# Nanobody changes against a peptidase M10 domain

The target is the peptidase M10 metallopeptidase domain-containing protein from Thermoleophilia bacterium.

Target sequence: MQVRRHHRATALVVARSTGTQRVSASQLTTARVAVSKLPAADRALLARHGLRVELVPATALEDGMLGATSIVRDADGRWAPTTIRVASRIHGRGVESLAEVVQHEVGHAISVLRSQDRSEDAAGAYARTH

Starting nanobody, numbered sequentially rather than by an antibody scheme: QVQLVESGGGLVQAGGSLRLSCAASGRTISSYPVAWFRQAPGKEREFVAAVGRYGSTNYADSVKGRFTISRDNAKNTVFLQMNSLKPEDTAVYYCAATQKYGRPDRARSLDYWGQGTQVTVSS

Backbone model:
Amino acid sequence: MQVRRHHRATALVVARSTGTQRVSASQLTTARVAVSKLPAADRALLARHGLRVELVPATALEDGMLGATSIVRDADGRWAPTTIRVASRIHGRGVESLAEVVQHEVGHAISVLRSQDRSEDAAGAYARTH
Amino acid sequence: QVQLVESGGGLVQAGGSLRLSCAASGRTISSYPVAWFRQAPGKEREFVAAVGRYGSTNYADSVKGRFTISRDNAKNTVFLQMNSLKPEDTAVYYCAATQKYGRPDRARSLDYWGQGTQVTVSS
């Protein structure tokens, strides 16, 4: 029998400011609200694997990207998520909200952890239902 | 995967209008942000307009007030209404889509592309 732990959204989201590129309290709050809407089991799964949503300046992501979930092969040959990064500000020509990006990137991590499914379809389906 | 086919291009006089369609197949377009880009001969491909999954829109400054992007998920189609056309709007117009979250004004953030439709605006 497994004992489930609840993990609060405030502990699952971190700001990664760099130099003059700061993550605001408002941006951090928005991401934490998005994480708080996830099922408790999913929040616990992230915490169990040491995963946090990292709000980063857009320059920390590949040009043109608003989010990135890093996935590697672990020592057992399985896919494992290692980072979940989301641009702290959706600027300019954006048509998606910060909350939507957070839920999509978390969807990648959850889909890999539960099903070894790295597809965009799985992440998109996750985001639509949460 | 999703396939995109543009239609509605043609020759039109300056000041005229055209409506481009981007028909999707293979997947419902409802889960995809869609963008229009255009490329004139000898120029870099440039962003025109984008529509998000829930209907939010964004436009290049050069087309604001003249072009309108919309989506009709029931028809699995995205439209670009182009009014007050100018010779400078002459280009091949491409629709593009992705399930990823990226900036739609960056071509590299879009995974699926149509083959394009020619728009020619005569003076």
């Amino acid at each position: 029998m497994q004992v489930r732990r609840h993990h609060r959204a405030t502990a699952l989201v971190v700001a990664r400011s760099t130099g003059t590129q700061r993550v605001s309290a408002s941006q951090l709050t928005t991401a934490r609200v998005a994480v708080s809407k996830l099922p408790a089991a999913d929040r616990a799964l992230l915490a169990r694997h040491g995963l946090r949503v990292e709000l980063v300046p857009a320059t920390a992501l590949e040009d043109g990207m608003l989010g990135a979930t890093s996935i590697v092969r672990d020592a057992d040959g399985r896919w494992a998520p290692t980072t979940i990064r989301v641009a702290s500000r959706i600027h300019g020509r954006g048509v998606e909200s910060l909350a939507e990006v957070v839920q999509h990137e978390v969807g990648h991590a959850i889909s890999v952890l539960r099903s070894q499914d790295r597809s965009e379809d799985a992440a998109g389906a996750y985001a639509r239902t949460h | 995967q999703v396939q995109l086919v543009e239609s509605g291009g043609g020759l039109v006089q300056a000041g005229g209008s055209l409506r481009l369609s981007c028909a999707a197949s293979g997947r419902t377009i409802s889960s995809y942000p869609v963008a229009w880009f255009r490329q004139a001969p000898g120029k870099e491909r440039e962003f025109v307009a984008a529509v998000g999954r829930y209907g939010s829109t964004n436009y290049a400054d050069s087309v604001k007030g003249r072009f309108t992007i919309s989506r009709d998920n029931a028809k699995n189609t995205v439209f670009l209404q182009m009014n007050s056309l100018k010779p400078e709007d002459t280009a091949v117009y491409y629709c593009a889509a992705t399930q990823k979250y990226g900036r739609p004004d960056r071509a590299r953030s879009l995974d699926y592309w149509g083959q394009g439709t020619q728009v020619t605006v005569s003076s």

Every structure and binding outcome here comes from computation, not experiment.

## CDR2 and CDR3 along the target's loops

The first mutant combines A50Y and Y59W in CDR2, where A50 grazes the target's V95 and Y59 its R93. Its predicted standing is below the incumbent, the best design so far, which here is the starting nanobody. It has no reliable pose. Both side chains grow, so crowding is plausible, but neither can be singled out.

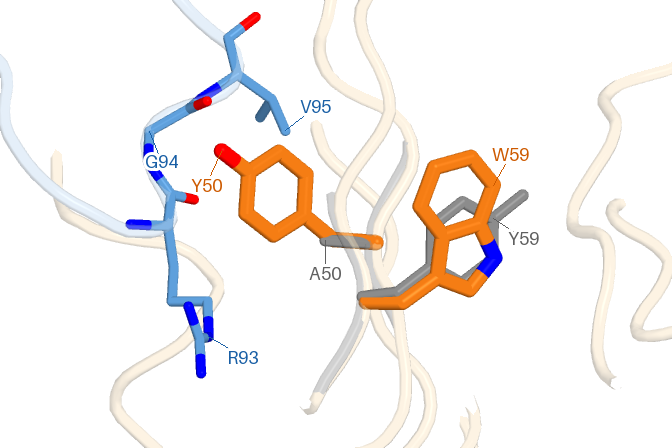
A50Y and Y59W laid onto the earlier pose near target R93, G94 and V95, with old side chains gray, new ones orange and target residues blue. These views use one predicted model apiece and draw its polar contacts as dashes; some don't hold up in repeat predictions, and the text doesn't count them.

Next come K100R and G102N in CDR3. K100 rests against target M65 and E120, while G102 brushes G64, M65 and L66. As I read the prediction, the pair is a gain for binding, and it becomes the incumbent. R100 keeps the E120 contact but leaves M65, and N102 settles against G64 as the binder's R106 comes away from it. Arginine preserves positive charge near a glutamate and asparagine adds surface, though either could account for the gain.

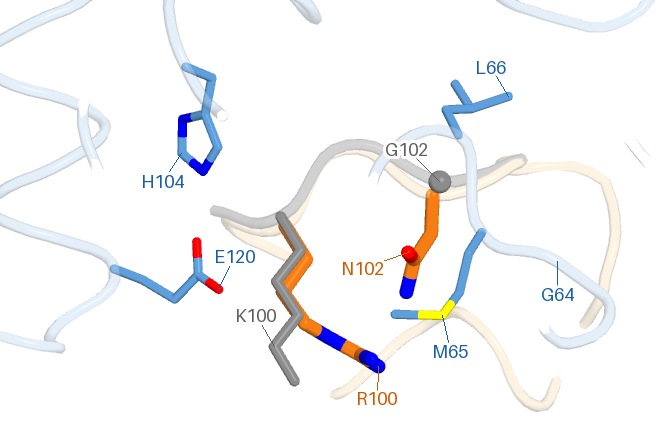
G102N and K100R with target G64, M65, L66, H104 and E120.

T57E in CDR2 is paired with R108K in CDR3. T57 skims target V95, and R108 forms a salt bridge with target D63. Carrying both, the binder is predicted to bind worse than the incumbent. Its placement is uncertain. Lysine may hold D63 less well than arginine's broad guanidinium does, or glutamate may be unwelcome near a valine.

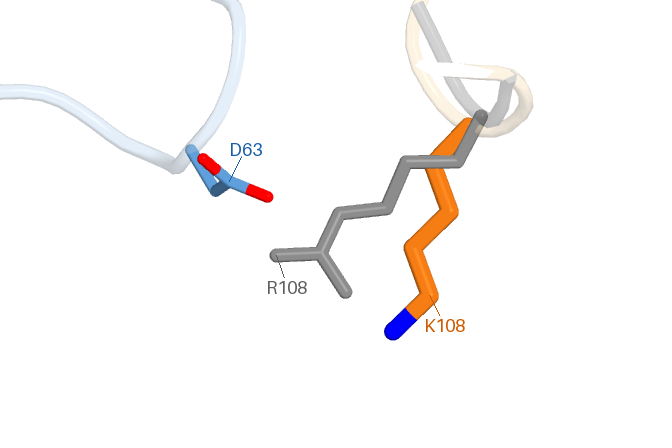
R108K beside target D63.

S109N changes a CDR3 serine that now only brushes target G64. Following it, the complex shows essentially unchanged predicted binding, so S109 stays. The asparagine lightly touches D63 and G64, while the binder's N102 loses its packing against G64. This position seems peripheral.

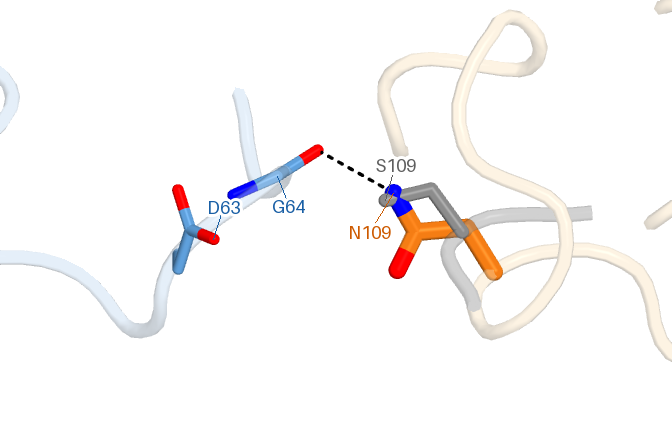
S109N near target D63 and G64.

G52S adds a side chain to a CDR2 glycine in slight contact with target V95 and E96. When it is introduced, the modelled complex is far weaker. No dependable pose emerges. There may be no room for even serine, or the loop may need a backbone shape that glycine adopts most easily.

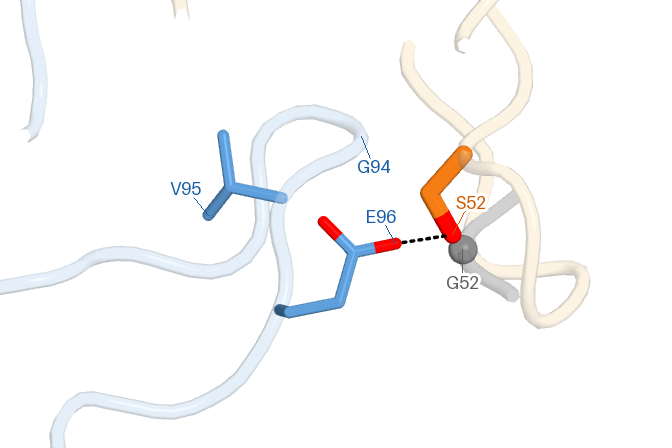
G52S near target G94, V95 and E96.

## CDR1 and the middle of CDR3

S31D changes a CDR1 serine just within reach of target R128. This variant is predicted to bind the target better and becomes the incumbent. D31 forms a salt bridge with R128, and the binder's P33 gains packing against target E96. The new charge pair apparently outweighs the repulsion from target D121 nearby.

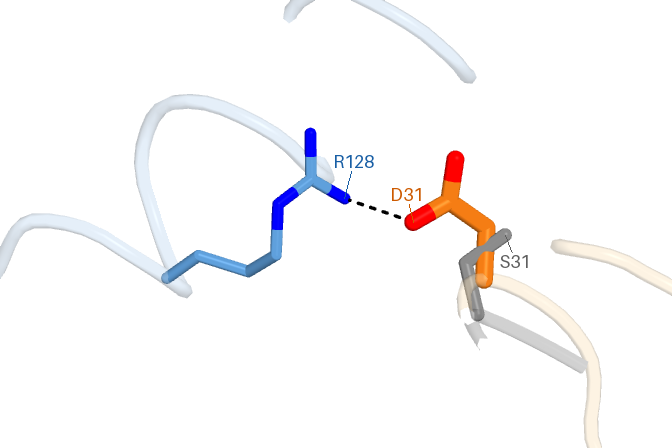
S31D beside target R128.

Y101V and D105S both alter CDR3. Y101 makes a backbone-to-backbone hydrogen bond with target L66 and lies against E96, E100, V101 and H104. D105 rests on target R93 and forms a salt bridge with it. In predicted standing, this mutant falls far below the incumbent. It cannot be placed with confidence. Valine lacks the ring's reach and serine lacks the charge, so either loss could be responsible.

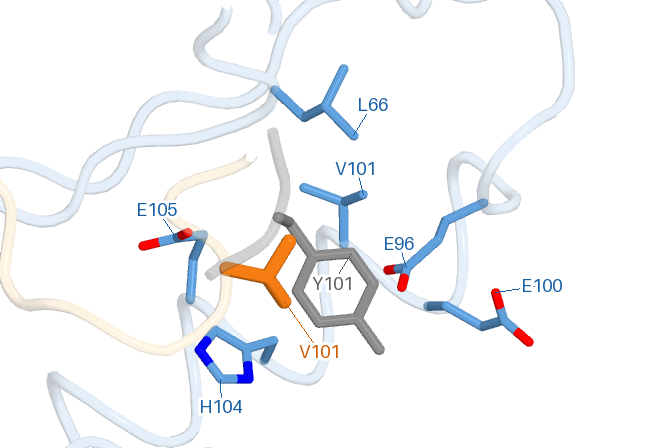
Y101V with target L66, E96, E100, V101, H104 and E105.

P104S replaces the CDR3 proline nestled against target R93 and V95. I read it as a large predicted loss for binding. The pose becomes unreliable. Proline probably supplies both a nonpolar surface for V95 and a fixed bend in the loop, and serine offers neither.

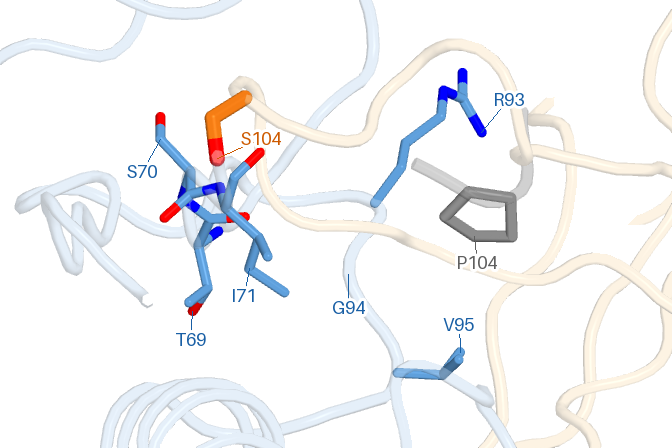
P104S laid onto the earlier pose near target T69, S70, I71, R93, G94 and V95.

D31T returns to the CDR1 aspartate that pairs with target R128 and sits near D121. Carrying threonine, the binder is expected to bind worse than the incumbent. T31 only grazes R128, and the binder's P33 loses its packing on target E96. Serine and threonine both trail aspartate, which suggests that negative charge is what counts here.

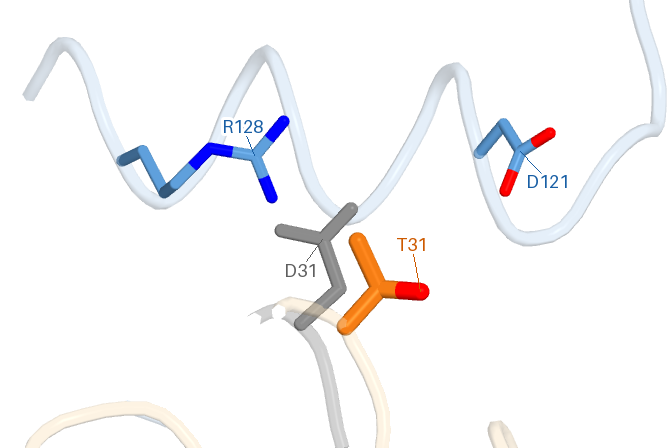
D31T with target D121 and R128.

## Around target G64 and the G92–E96 loop

N102R and R103L change neighbors in CDR3. N102 lies against target G64. R103 shares a backbone hydrogen bond with G64, leans on it and on H91, and hydrogen-bonds to H91. Following these changes, the complex shows severely impaired predicted binding. No trustworthy pose is found. Leucine cannot make arginine's side-chain hydrogen bond, but a bulky arginine at 102 could also be the problem.

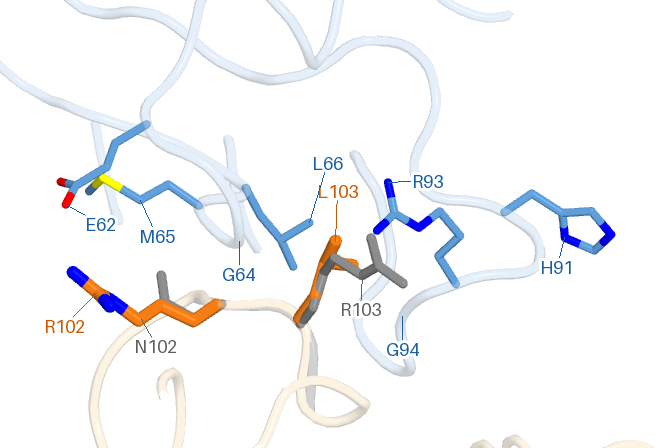
R103L and N102R with target E62, G64, M65, L66, H91, R93 and G94.

N58G removes a CDR2 side chain that rests on target R93 and hydrogen-bonds to the backbone of G92 and R93. When it is introduced, the modelled complex is far tighter, and this mutant becomes the incumbent. G58 only skims R93 and V95. Elsewhere, the binder's Y101 gains a hydrogen bond to target E100, while P33 loses its packing on E96. The local contacts do not explain the gain, though removing bulk may let the nanobody seat better.

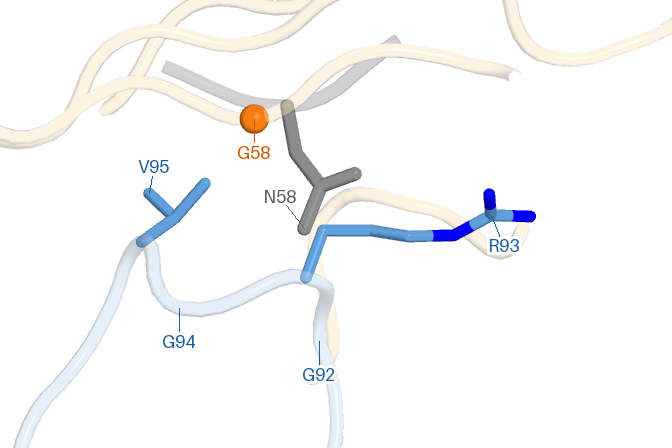
N58G near target G92, R93, G94 and V95.

V51I in CDR2 is combined with R103L. V51 brushes target V95, while R103 keeps its backbone bond to G64 and now lies against G64, L66 and H91. This variant is predicted to bind the target far worse. Its pose is unresolved. Both mutants containing R103L fare poorly, which casts suspicion on the leucine without isolating it.

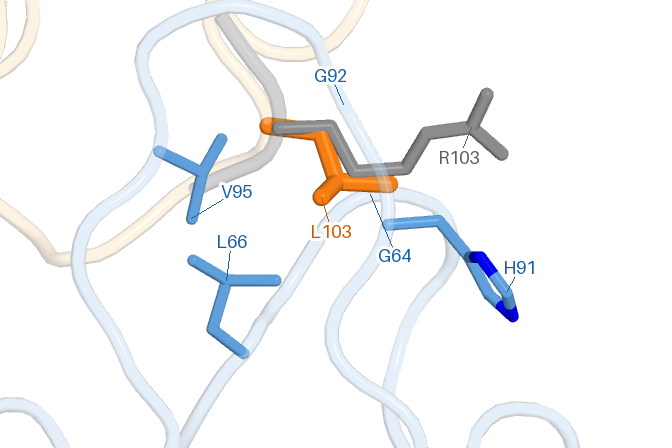
R103L with target G64, L66, H91, G92 and V95.

N102S shortens the CDR3 asparagine lying against target G64. In predicted standing it matches the incumbent, so N102 is kept. S102 contacts target M65 instead, as does the binder's R100. The position seems to accept either of these small polar residues.

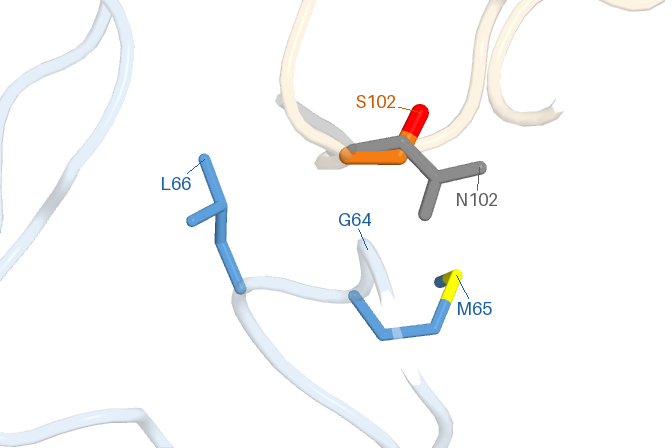
N102S with target G64, M65 and L66.

P33T changes a CDR1 proline that now only grazes target E96. I take it as a predicted gain for binding, and it becomes the incumbent. T33 sits against E96 and hydrogen-bonds to it. The likely advantage is that threonine can donate a hydrogen bond to an acidic partner, which proline cannot.

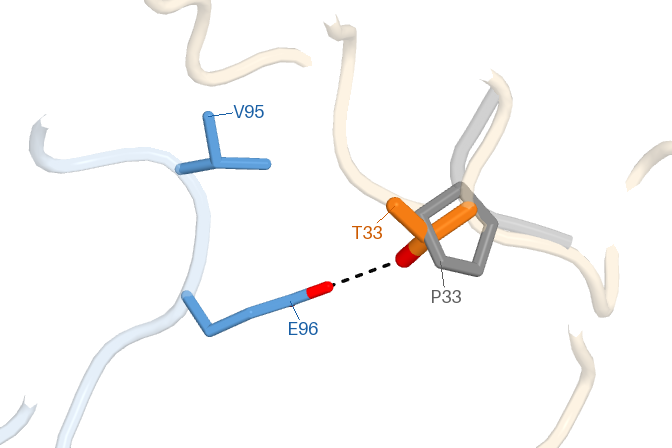
P33T beside target V95 and E96.

R103W puts a large ring in place of the CDR3 arginine that contacts target H91 and holds G64 through packing and a backbone bond. Carrying it, the binder is predicted to bind far worse than the incumbent. W103 keeps the backbone bond and touches target G64, L66, R89, I90 and V95. However, packing is lost between binder T33 and target E96, F47 and R93, and A50 and V95. The ring may gain its contacts by displacing the rest of the binder. Together with the leucine mutants, this suggests that the site prefers a long, flexible, positive side chain to a hydrophobic one.

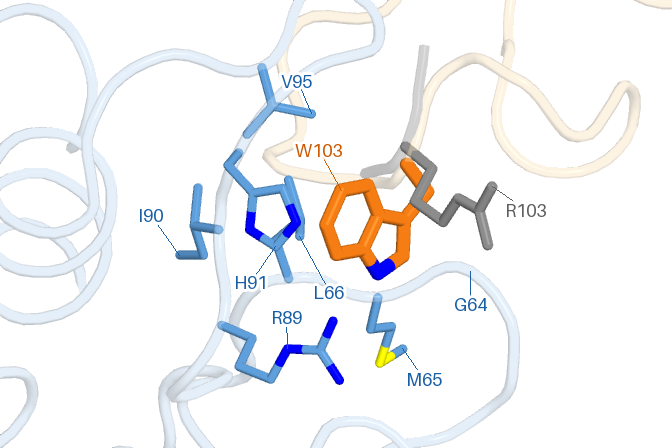
R103W with target G64, M65, L66, R89, I90, H91 and V95.

## The whole interface

The best design carries S31D, P33T, N58G, K100R and G102N. It is predicted to bind far better than the starting nanobody, with a confidently modelled interface.

Final sequence: QVQLVESGGGLVQAGGSLRLSCAASGRTISDYTVAWFRQAPGKEREFVAAVGRYGSTGYADSVKGRFTISRDNAKNTVFLQMNSLKPEDTAVYYCAATQRYNRPDRARSLDYWGQGTQVTVSS

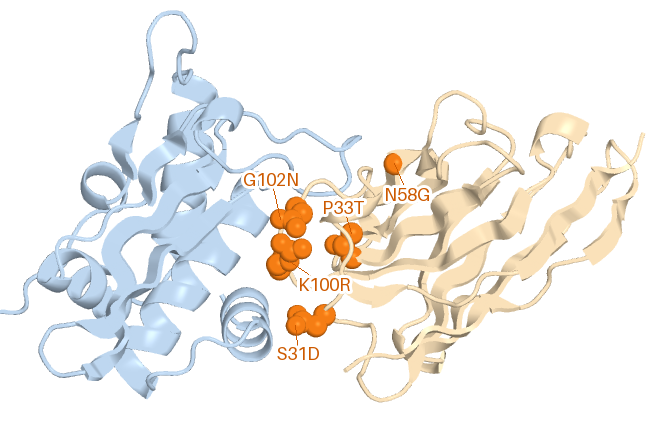
The final complex, with the target pale blue, the binder pale orange and side chains that differ from the start as orange spheres.

The predictions favor a CDR3 that hydrogen-bonds to the target's backbone, through Y101 to L66 and R103 to G64. The Y101 ring lies against target E96, E100, V101 and H104, and P104 covers V95. Proline at 104 and arginine at 103 each beat a lone replacement, whereas the case for Y101 rests on its contacts and a double mutant.

The favored design also matches the target's charges. Binder R106 and R108 pair with target D63, R27 with D121 and R53 with E96, while R100 lies against E120. Binder D31 and D105 meet target R128 and R93, and T33 adds a hydrogen bond to E96.

Near the target's G92–E96 loop, the predictions favor glycine at binder positions 52 and 58, while 102 and 109 tolerate either serine or asparagine. They argue against adding bulk in CDR2 beside that loop, removing the charge at 31, replacing P104 with serine, or putting a hydrophobic residue at 103, even one that makes more local contacts.